The starting design was a helical minibinder of 71 residues, set against dephospho-CoA kinase from Candidatus Kaiserbacteria. Its first two helices rested on a patch of target helices and loops. Every structure and binding effect described here came from computation, not measurement.

Target sequence, possibly one domain of the protein: MKKAVLVTGASGSGKSTLSEKLNEMGYKAYDVDAVPGLCTLIDTSTNKPPINHDNANLKKVKNIDWICDKRKLADIVNAESADISFYCGAASNADELYPLFDLIILLTVDESVARHRLTHRTANDFARTSEVQDWIMGYKNKWDEKTIKKGALPVDANRNIDAVAWDVIRVSLEQN

Starting binder sequence: RRRDDDDREERRRERIKILAEEMLEIFDEAERRGDKPLIEEVERIMEDFSSYSNEELERIIERFRRALERQ

Modelled complex:
């Protein structure tokens, strides 16, 4: 009777940091973007990996999907033996991934907080420039609203990572 | 084989998780009672949870449980 929890959210919501914190607290948590071979950049015009991709270039970023391999993700979820496990990530093909999970949590974040985090993080340069941030913020609220309508439970991620992690854990334990 | 090391790490991870869940139970009870001093103290520990050893957390949790039992 294991439970698989998807924790998703817009860029700048703190997904990778949360996965680290959850593991520190004894929970099994995956940073989906960091699992080798699980997700791939796909150029939407060619349906192949992009040539000379640049996360700072808005034109290139607009033509990219971040695709998570549903079969590989299903294998990971099915092989996980922990009574509860977390999968932190967001993918362009999210709709086909939702059925793999028992619960979906949406990390919600104010635009200003997201921009600050995207500008100042050191490990990932996606959306570091204001031009790319403007584009992301232009669709973020509608994407969040759609995700909630599909059944995701919102958790306020404007707070520090400890508070967010505790609420993610609490919400996940309360949902049967 | 590495089975003994894997088993030890799994027990350690499970122990941390148990302590986290005990802390949540204490926090929820303190909130239900409206005990603001206890809420604040529990929040302080929760904000730095990963920095404590399991033994430290066990002692802290025992102290919190005794505080709840006295009310």
């Amino acid at each position: 009777m294991k439970k698989a929890v998807l924790v998703t959210g817009a860029s700048g919501s703190g997904k990778s940091t949360l996965s680290e914190k959850l593991n520190e607290m004894g929970y099994k948590a995956y940073d989906v973007d960091a699992v080798p071979g699980l997700c791939t950049l796909i150029d939407t015009s060619t349906n192949k990996p992009p040539i000379n991709h640049d996360n700072a270039n808005l034109k290139k970023v607009k033509n990219i999907d971040w695709i998570c391999d549903k079969r590989k993700l299903a294998d990971i979820v099915n092989a996980e033996s922990a009574d509860i496990s977390f999968y932190c990530g967001a993918a362009s093909n999210a709709d086909e991934l939702y059925p793999l999970f028992d619960l979906i949590i949406l990390l919600t974040v104010d635009e200003s907080v997201a921009r600050h985090r995207l500008t100042h993080r050191t490990a990932n340069d996606f959306a570091r420039t204001s031009e790319v941030q403007d584009w992301i913020m232009g669709y973020k609220n509608k994407w969040d609203e759609k995700t909630i309508k599909k059944g995701a439970l919102p958790v306020d991620a404007n707070r520090n990572i400890d508070a967010v992690a505790w609420d993610v854990i609490r919400v996940s334990l309360e949902q049967n | 084989r590495r089975r003994d090391d894997d088993d030890r790490e799994e027990r350690r991870r499970e122990r941390i998780k148990i302590l986290a869940e005990e802390m949540l139970e204490i926090f929820d009870e303190a909130e239900r009672r409206g005990d603001k001093p206890l809420i604040e103290e529990v929040e302080r520990i929760m904000e730095d949870f990963s920095s404590y050893s399991n033994e430290e957390l066990e002692r802290i949790i025992e102290r919190f449980r005794r505080a709840l039992e006295r009310q």

The binder's Ala20, Met23, Leu24, Met46 and Phe49 gathered around the target's Trp166, while Ile16 and Phe49 touched the target's Met25. Along the first helix, Arg13, Lys17, Glu21 and Asp28 made polar contacts with the target's Asn23, Asp83, Tyr27 and Arg170, respectively. All mutations were made in the binder, which served as the initial working design.

With serine in place of both Arg13 and Ala20, and tryptophan in place of Phe27, the modelled complex seemed more loosely bound. Arg13 had hydrogen-bonded to the target's Asn23 and Tyr27 backbone, whereas the short serine bonded to the target's Glu24 backbone. Ser20 only grazed the target's Trp166. These losses may have outweighed the new packing of Trp27 on the target's Arg170.

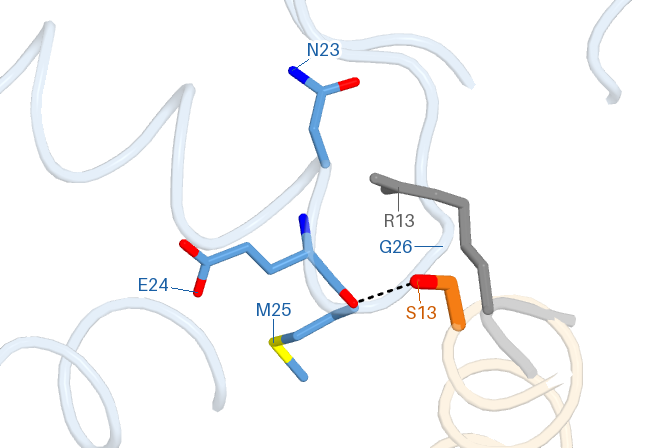
Serine (orange) in place of Arg13 (gray, overlaid from the old binder), beside target Asn23, Glu24 and Gly26 (blue). Here and below, any dashes link polar atoms that lie close in one sampled model; the text follows the consensus of the predictions, so the two can differ.

The mutant bearing valine in place of Arg13, methionine in place of Lys17 and asparagine in place of Asp28 was predicted to bind far more loosely than the working design. No reliable pose emerged. It had given up the side chains behind the salt bridges to the target's Asp83 and Arg170, along with Arg13's hydrogen bonds.

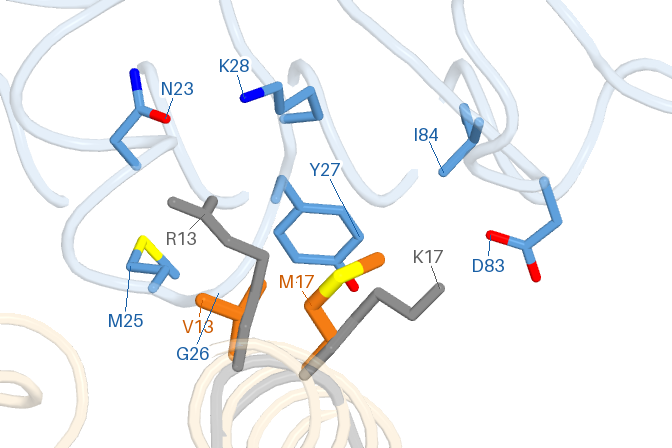
Valine in place of Arg13 and methionine in place of Lys17, overlaid on the earlier pose near target Asn23, Tyr27 and Asp83.

For alanine in place of Glu47, the computed verdict on binding was neutral. Both side chains merely brushed the target's Asp162, so there was apparently little to lose. The mutation was not kept.

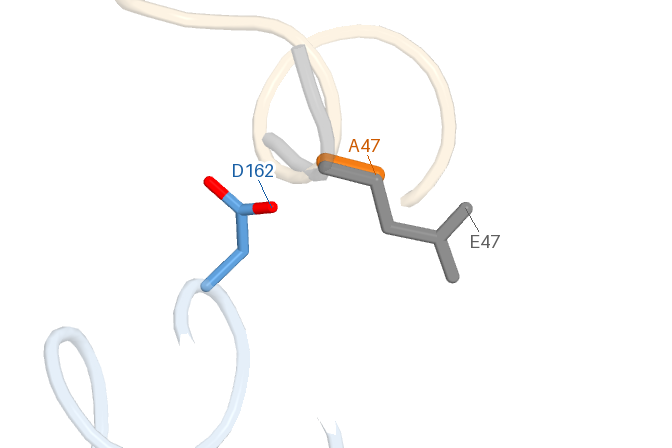
Alanine in place of Glu47, near target Asp162.

With tryptophan in place of Leu24, methionine in place of Phe49 and lysine in place of Ser50, the modelled complex seemed much more loosely bound, and its arrangement was uncertain. Leu24 had fitted against the target's Trp166, Ile169 and Arg170. A bulky indole might have crowded that space, although Phe49's ring was lost at the same time.

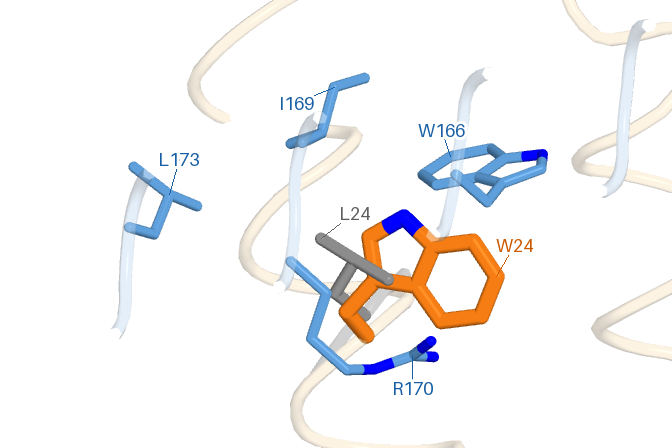
Tryptophan in place of Leu24, overlaid on the earlier pose near target Trp166, Ile169 and Arg170.

The complex bearing valine in place of Ser50 was predicted to be tighter than that of the working design. Serine had scarcely reached the target's Lys21, Glu24 and Met25. Valine packed against Glu24, plausibly because even a charged side chain offers nonpolar carbons along its stem. The binder's Phe27 also settled onto the target's Arg170. This mutant became the working design.

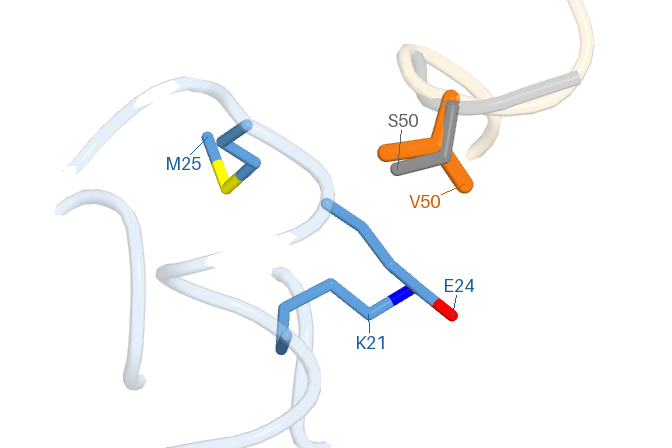
Valine in place of Ser50, beside target Lys21, Glu24 and Met25.

For tyrosine in place of both Arg13 and Phe49, with valine in place of Met46, the computed verdict was strongly unfavorable. The mutant could not be placed with confidence. Met46 and Phe49 had both lain against the target's Trp166, so the hydrophobic center and Arg13's hydrogen bonds were disturbed together, and their effects could not be separated.

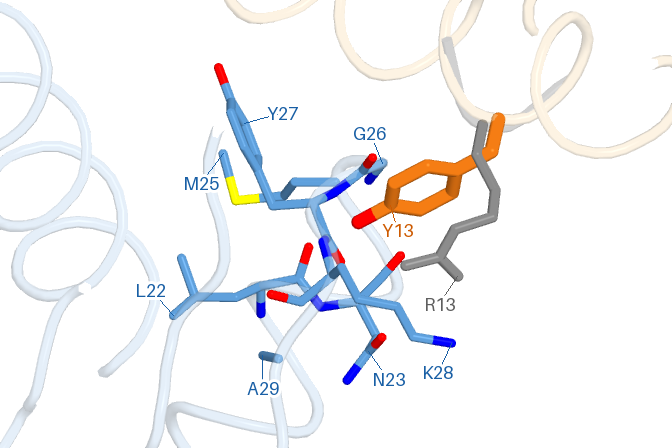
Tyrosine in place of Arg13, overlaid on the earlier pose near target Asn23, Tyr27 and Lys28.

With glutamine in place of Arg13, serine in place of Lys17 and leucine in place of Phe49, the modelled complex seemed far looser, again without a dependable pose. Glutamine can hydrogen-bond but is shorter than arginine, serine cannot form a salt bridge with the target's Asp83, and leucine offers less surface than phenylalanine. Any of these could have mattered.

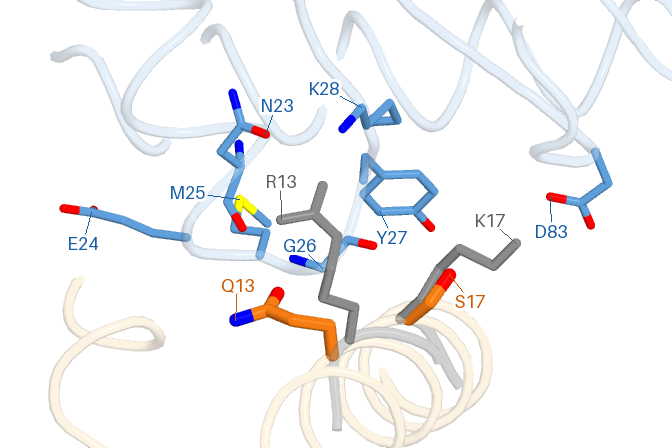
Glutamine in place of Arg13 and serine in place of Lys17, overlaid on the earlier pose near target Asn23, Tyr27 and Asp83.

The complex bearing isoleucine in place of Met23 was expected to be no different in strength from that of the working design, which was retained. Both residues packed on the target's Trp166, suggesting that this position needed moderate hydrophobic bulk more than a particular shape.

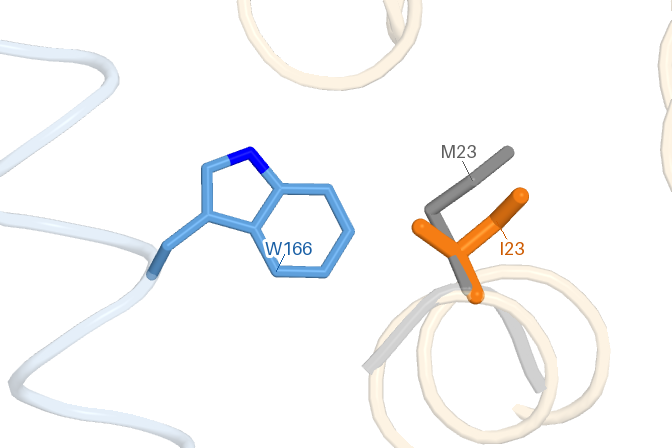
Isoleucine in place of Met23, against target Trp166.

For methionine in place of Phe27, glutamate in place of Asp28 and tyrosine in place of Phe49, the computed verdict was neutral, and none was carried forward. Tyrosine preserved the packing on the target's Met25 and Trp166. Both the ring contact and the salt bridge to the target's Arg170 disappeared, which suggested that they were dispensable, at least in this combination.

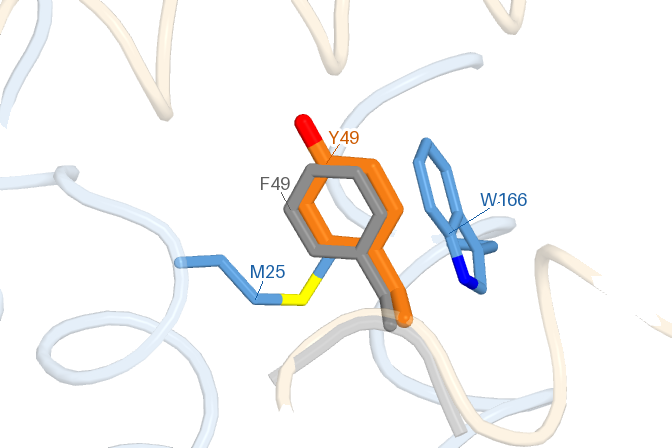
Tyrosine in place of Phe49, against target Met25 and Trp166.

With valine in place of Ile61, the modelled complex seemed just as tightly bound. This position lay in the third helix, where neither residue made lasting contact with the target. Isoleucine stayed.

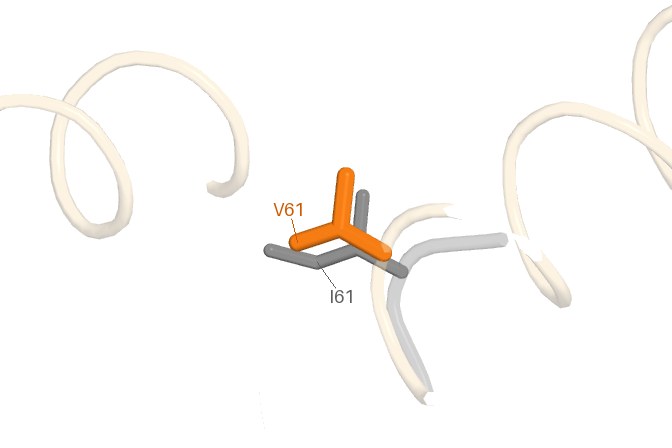
Valine in place of Ile61, with no target residue close enough to draw.

The mutant bearing valine in place of Ile16, phenylalanine in place of Ala20 and asparagine in place of Glu47 was predicted to bind far more loosely. Its pose was unresolved. Ala20 had sat directly against the target's Trp166, probably leaving little room for a ring, though the trimming of Ile16 beside the target's Met25 and Gly26 could also have contributed.

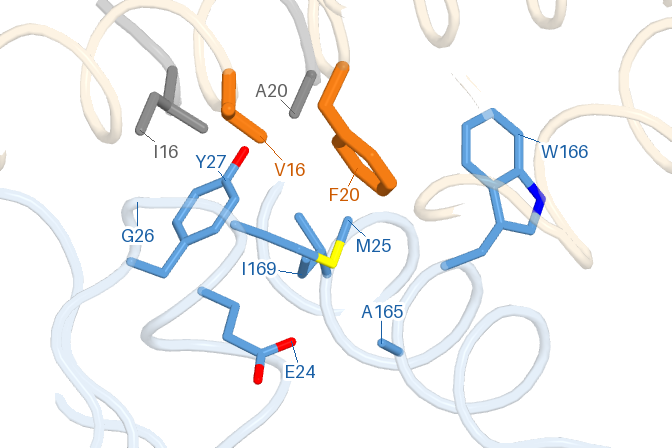
Phenylalanine in place of Ala20 and valine in place of Ile16, near target Met25, Gly26 and Trp166.

For tryptophan in place of Phe49 alone, the computed verdict was strongly unfavorable. The new ring still touched the target's Met25 and Trp166, but the binder's Met23 lost its contact with Trp166. Since tyrosine had been accommodated, the larger double ring may have upset the fit of its neighbors.

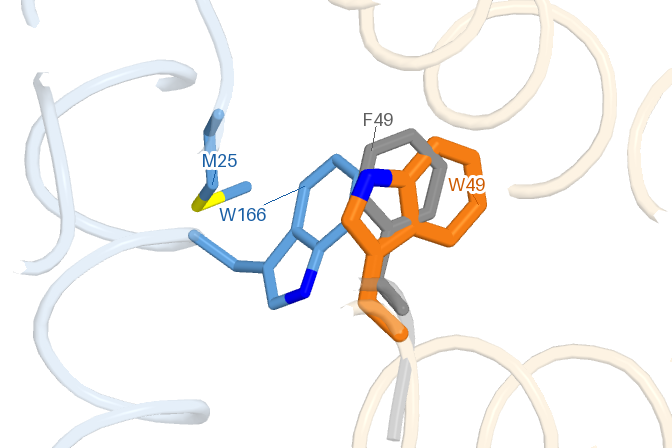
Tryptophan in place of Phe49, against target Met25 and Trp166.

With methionine in place of Lys17 alone, the modelled complex seemed much more loosely bound and had no trustworthy pose. Lysine had lain across the target's Gly26 and Tyr27 and ended in a salt bridge with its Asp83. Methionine has similar reach but no charge, so the ion pair was probably important. Its loss could also account for both earlier mutants that replaced Lys17.

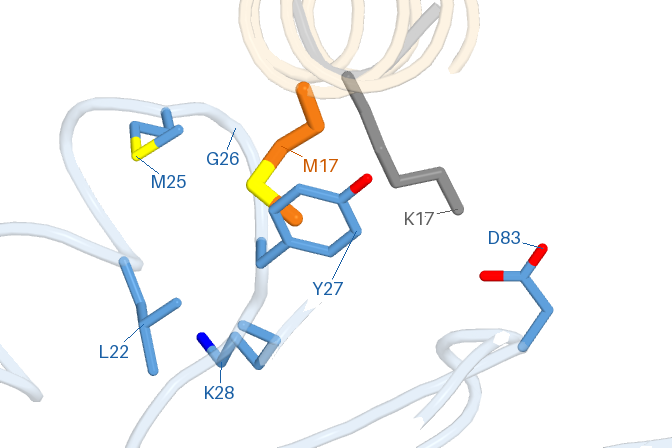
Methionine in place of Lys17, overlaid on the earlier pose near target Gly26, Tyr27 and Asp83.

The complex bearing lysine in place of Ile16, leucine in place of Met23 and aspartate in place of Arg63 was predicted to be tighter. Lys16 kept the packing on the target's Met25 but not Gly26, Leu23 still met the target's Trp166, and position 63 remained away from the interface. The binder's Leu24 lost touch with the target's Ile169. These contacts did not explain the gain, and all three mutations entered the working design together.

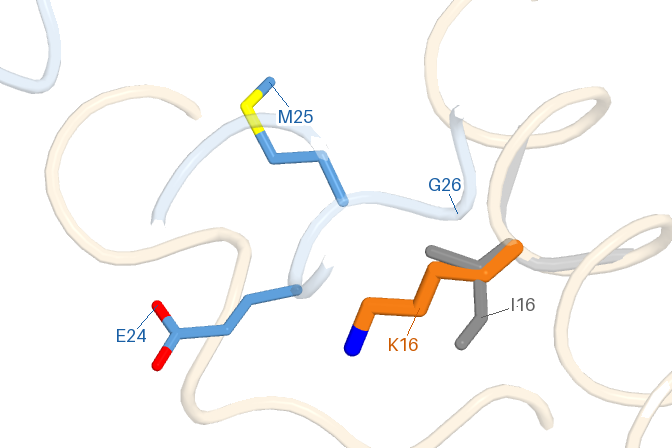
Lysine in place of Ile16, beside target Glu24, Met25 and Gly26.

For glutamate in place of Lys16, asparagine in place of Glu47 and histidine in place of Val50, the computed verdict was strongly unfavorable, with no secure pose. Position 16 reversed its charge near the target's acidic Glu24, and the valine that had packed on Glu24 became a larger, polar ring. Either seemed a likelier cause than the change at peripheral position 47.

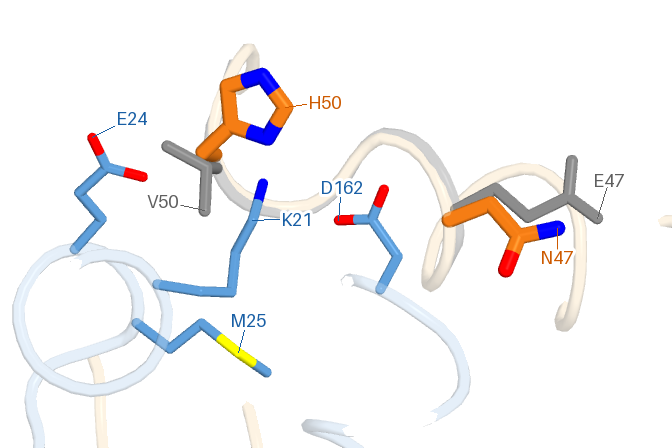
Histidine in place of Val50 and asparagine in place of Glu47, overlaid on the earlier pose near target Glu24 and Asp162.

With isoleucine in place of Leu24, the modelled complex seemed just as tightly bound. Isoleucine held the target's Trp166 and Arg170 and regained its Ile169, while the binder's Glu31 formed a salt bridge with Arg170. The added contacts brought no evident benefit, and leucine stayed.

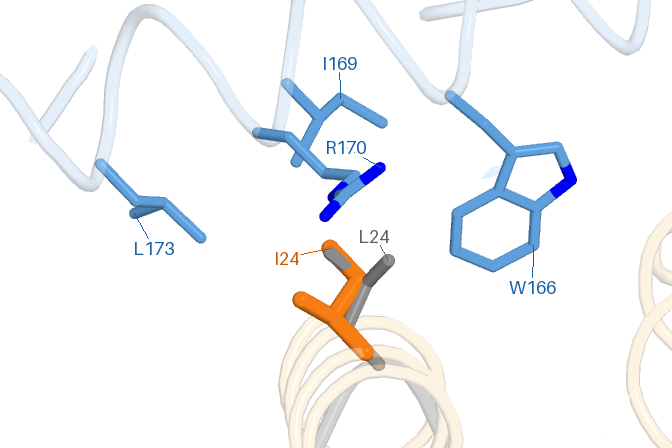
Isoleucine in place of Leu24, against target Trp166, Ile169 and Arg170.

The complex bearing serine in place of Gln71 was expected to be about as tight as that of the working design. Neither residue engaged the target from the binder's tail. A salt bridge appeared elsewhere, between binder Glu10 and target Lys28, but the mutation was not adopted.

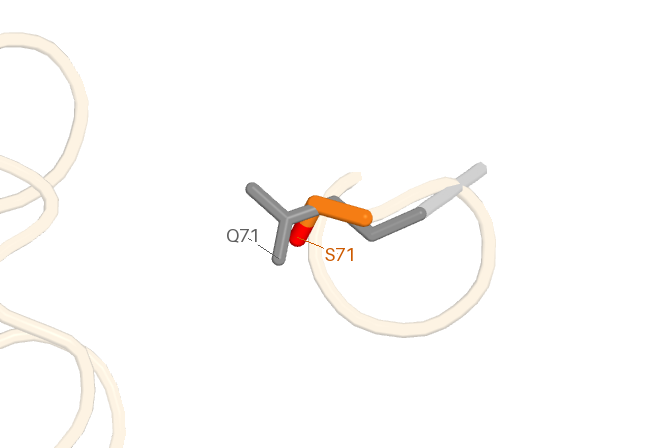
Serine in place of Gln71, with no target residue close enough to draw.

The best design overall carried Lys16, Leu23, Val50 and Asp63. Its interface was modelled with confidence, and it was predicted to bind more tightly than the starting design.

Final binder sequence: RRRDDDDREERRRERKKILAEELLEIFDEAERRGDKPLIEEVERIMEDFVSYSNEELERIIEDFRRALERQ

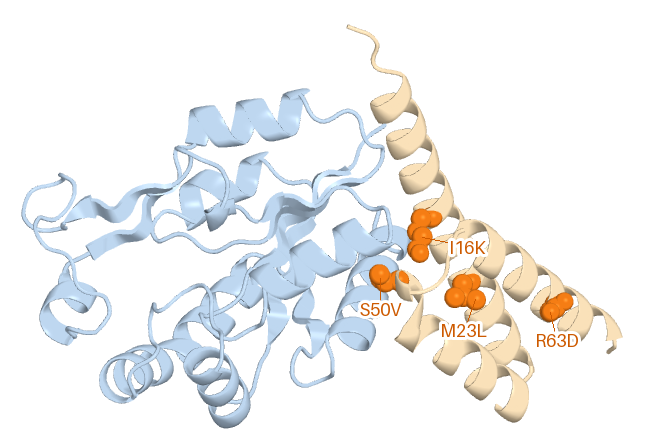
The final complex, with the target pale blue, the binder pale orange and the side chains differing from the start as orange spheres.

The predictions favored a closely fitted hydrophobic cluster around the target's Trp166 and Met25. On the binder, this meant medium-sized nonpolar side chains at 23 and 24, a single aromatic ring at 49, and valine at 50 against the target's Glu24. Ala20 and Met46 completed the cluster, although neither was varied alone.

Among polar contacts, the predictions most clearly favored Lys17 paired with the target's Asp83. Arg13 also appeared worth preserving for its hydrogen bonds, but every replacement had come with other mutations. Glu21, bonded to the target's Tyr27, went untested, and Lys16 was favored only as part of a group. Contacts from positions 27 and 28 to the target's Arg170 seemed more negotiable. The clearest things to avoid were an uncharged residue at 17 and tryptophan at 49, with less certain warnings against large rings at 20, 24 and 50 and against an acid at 16.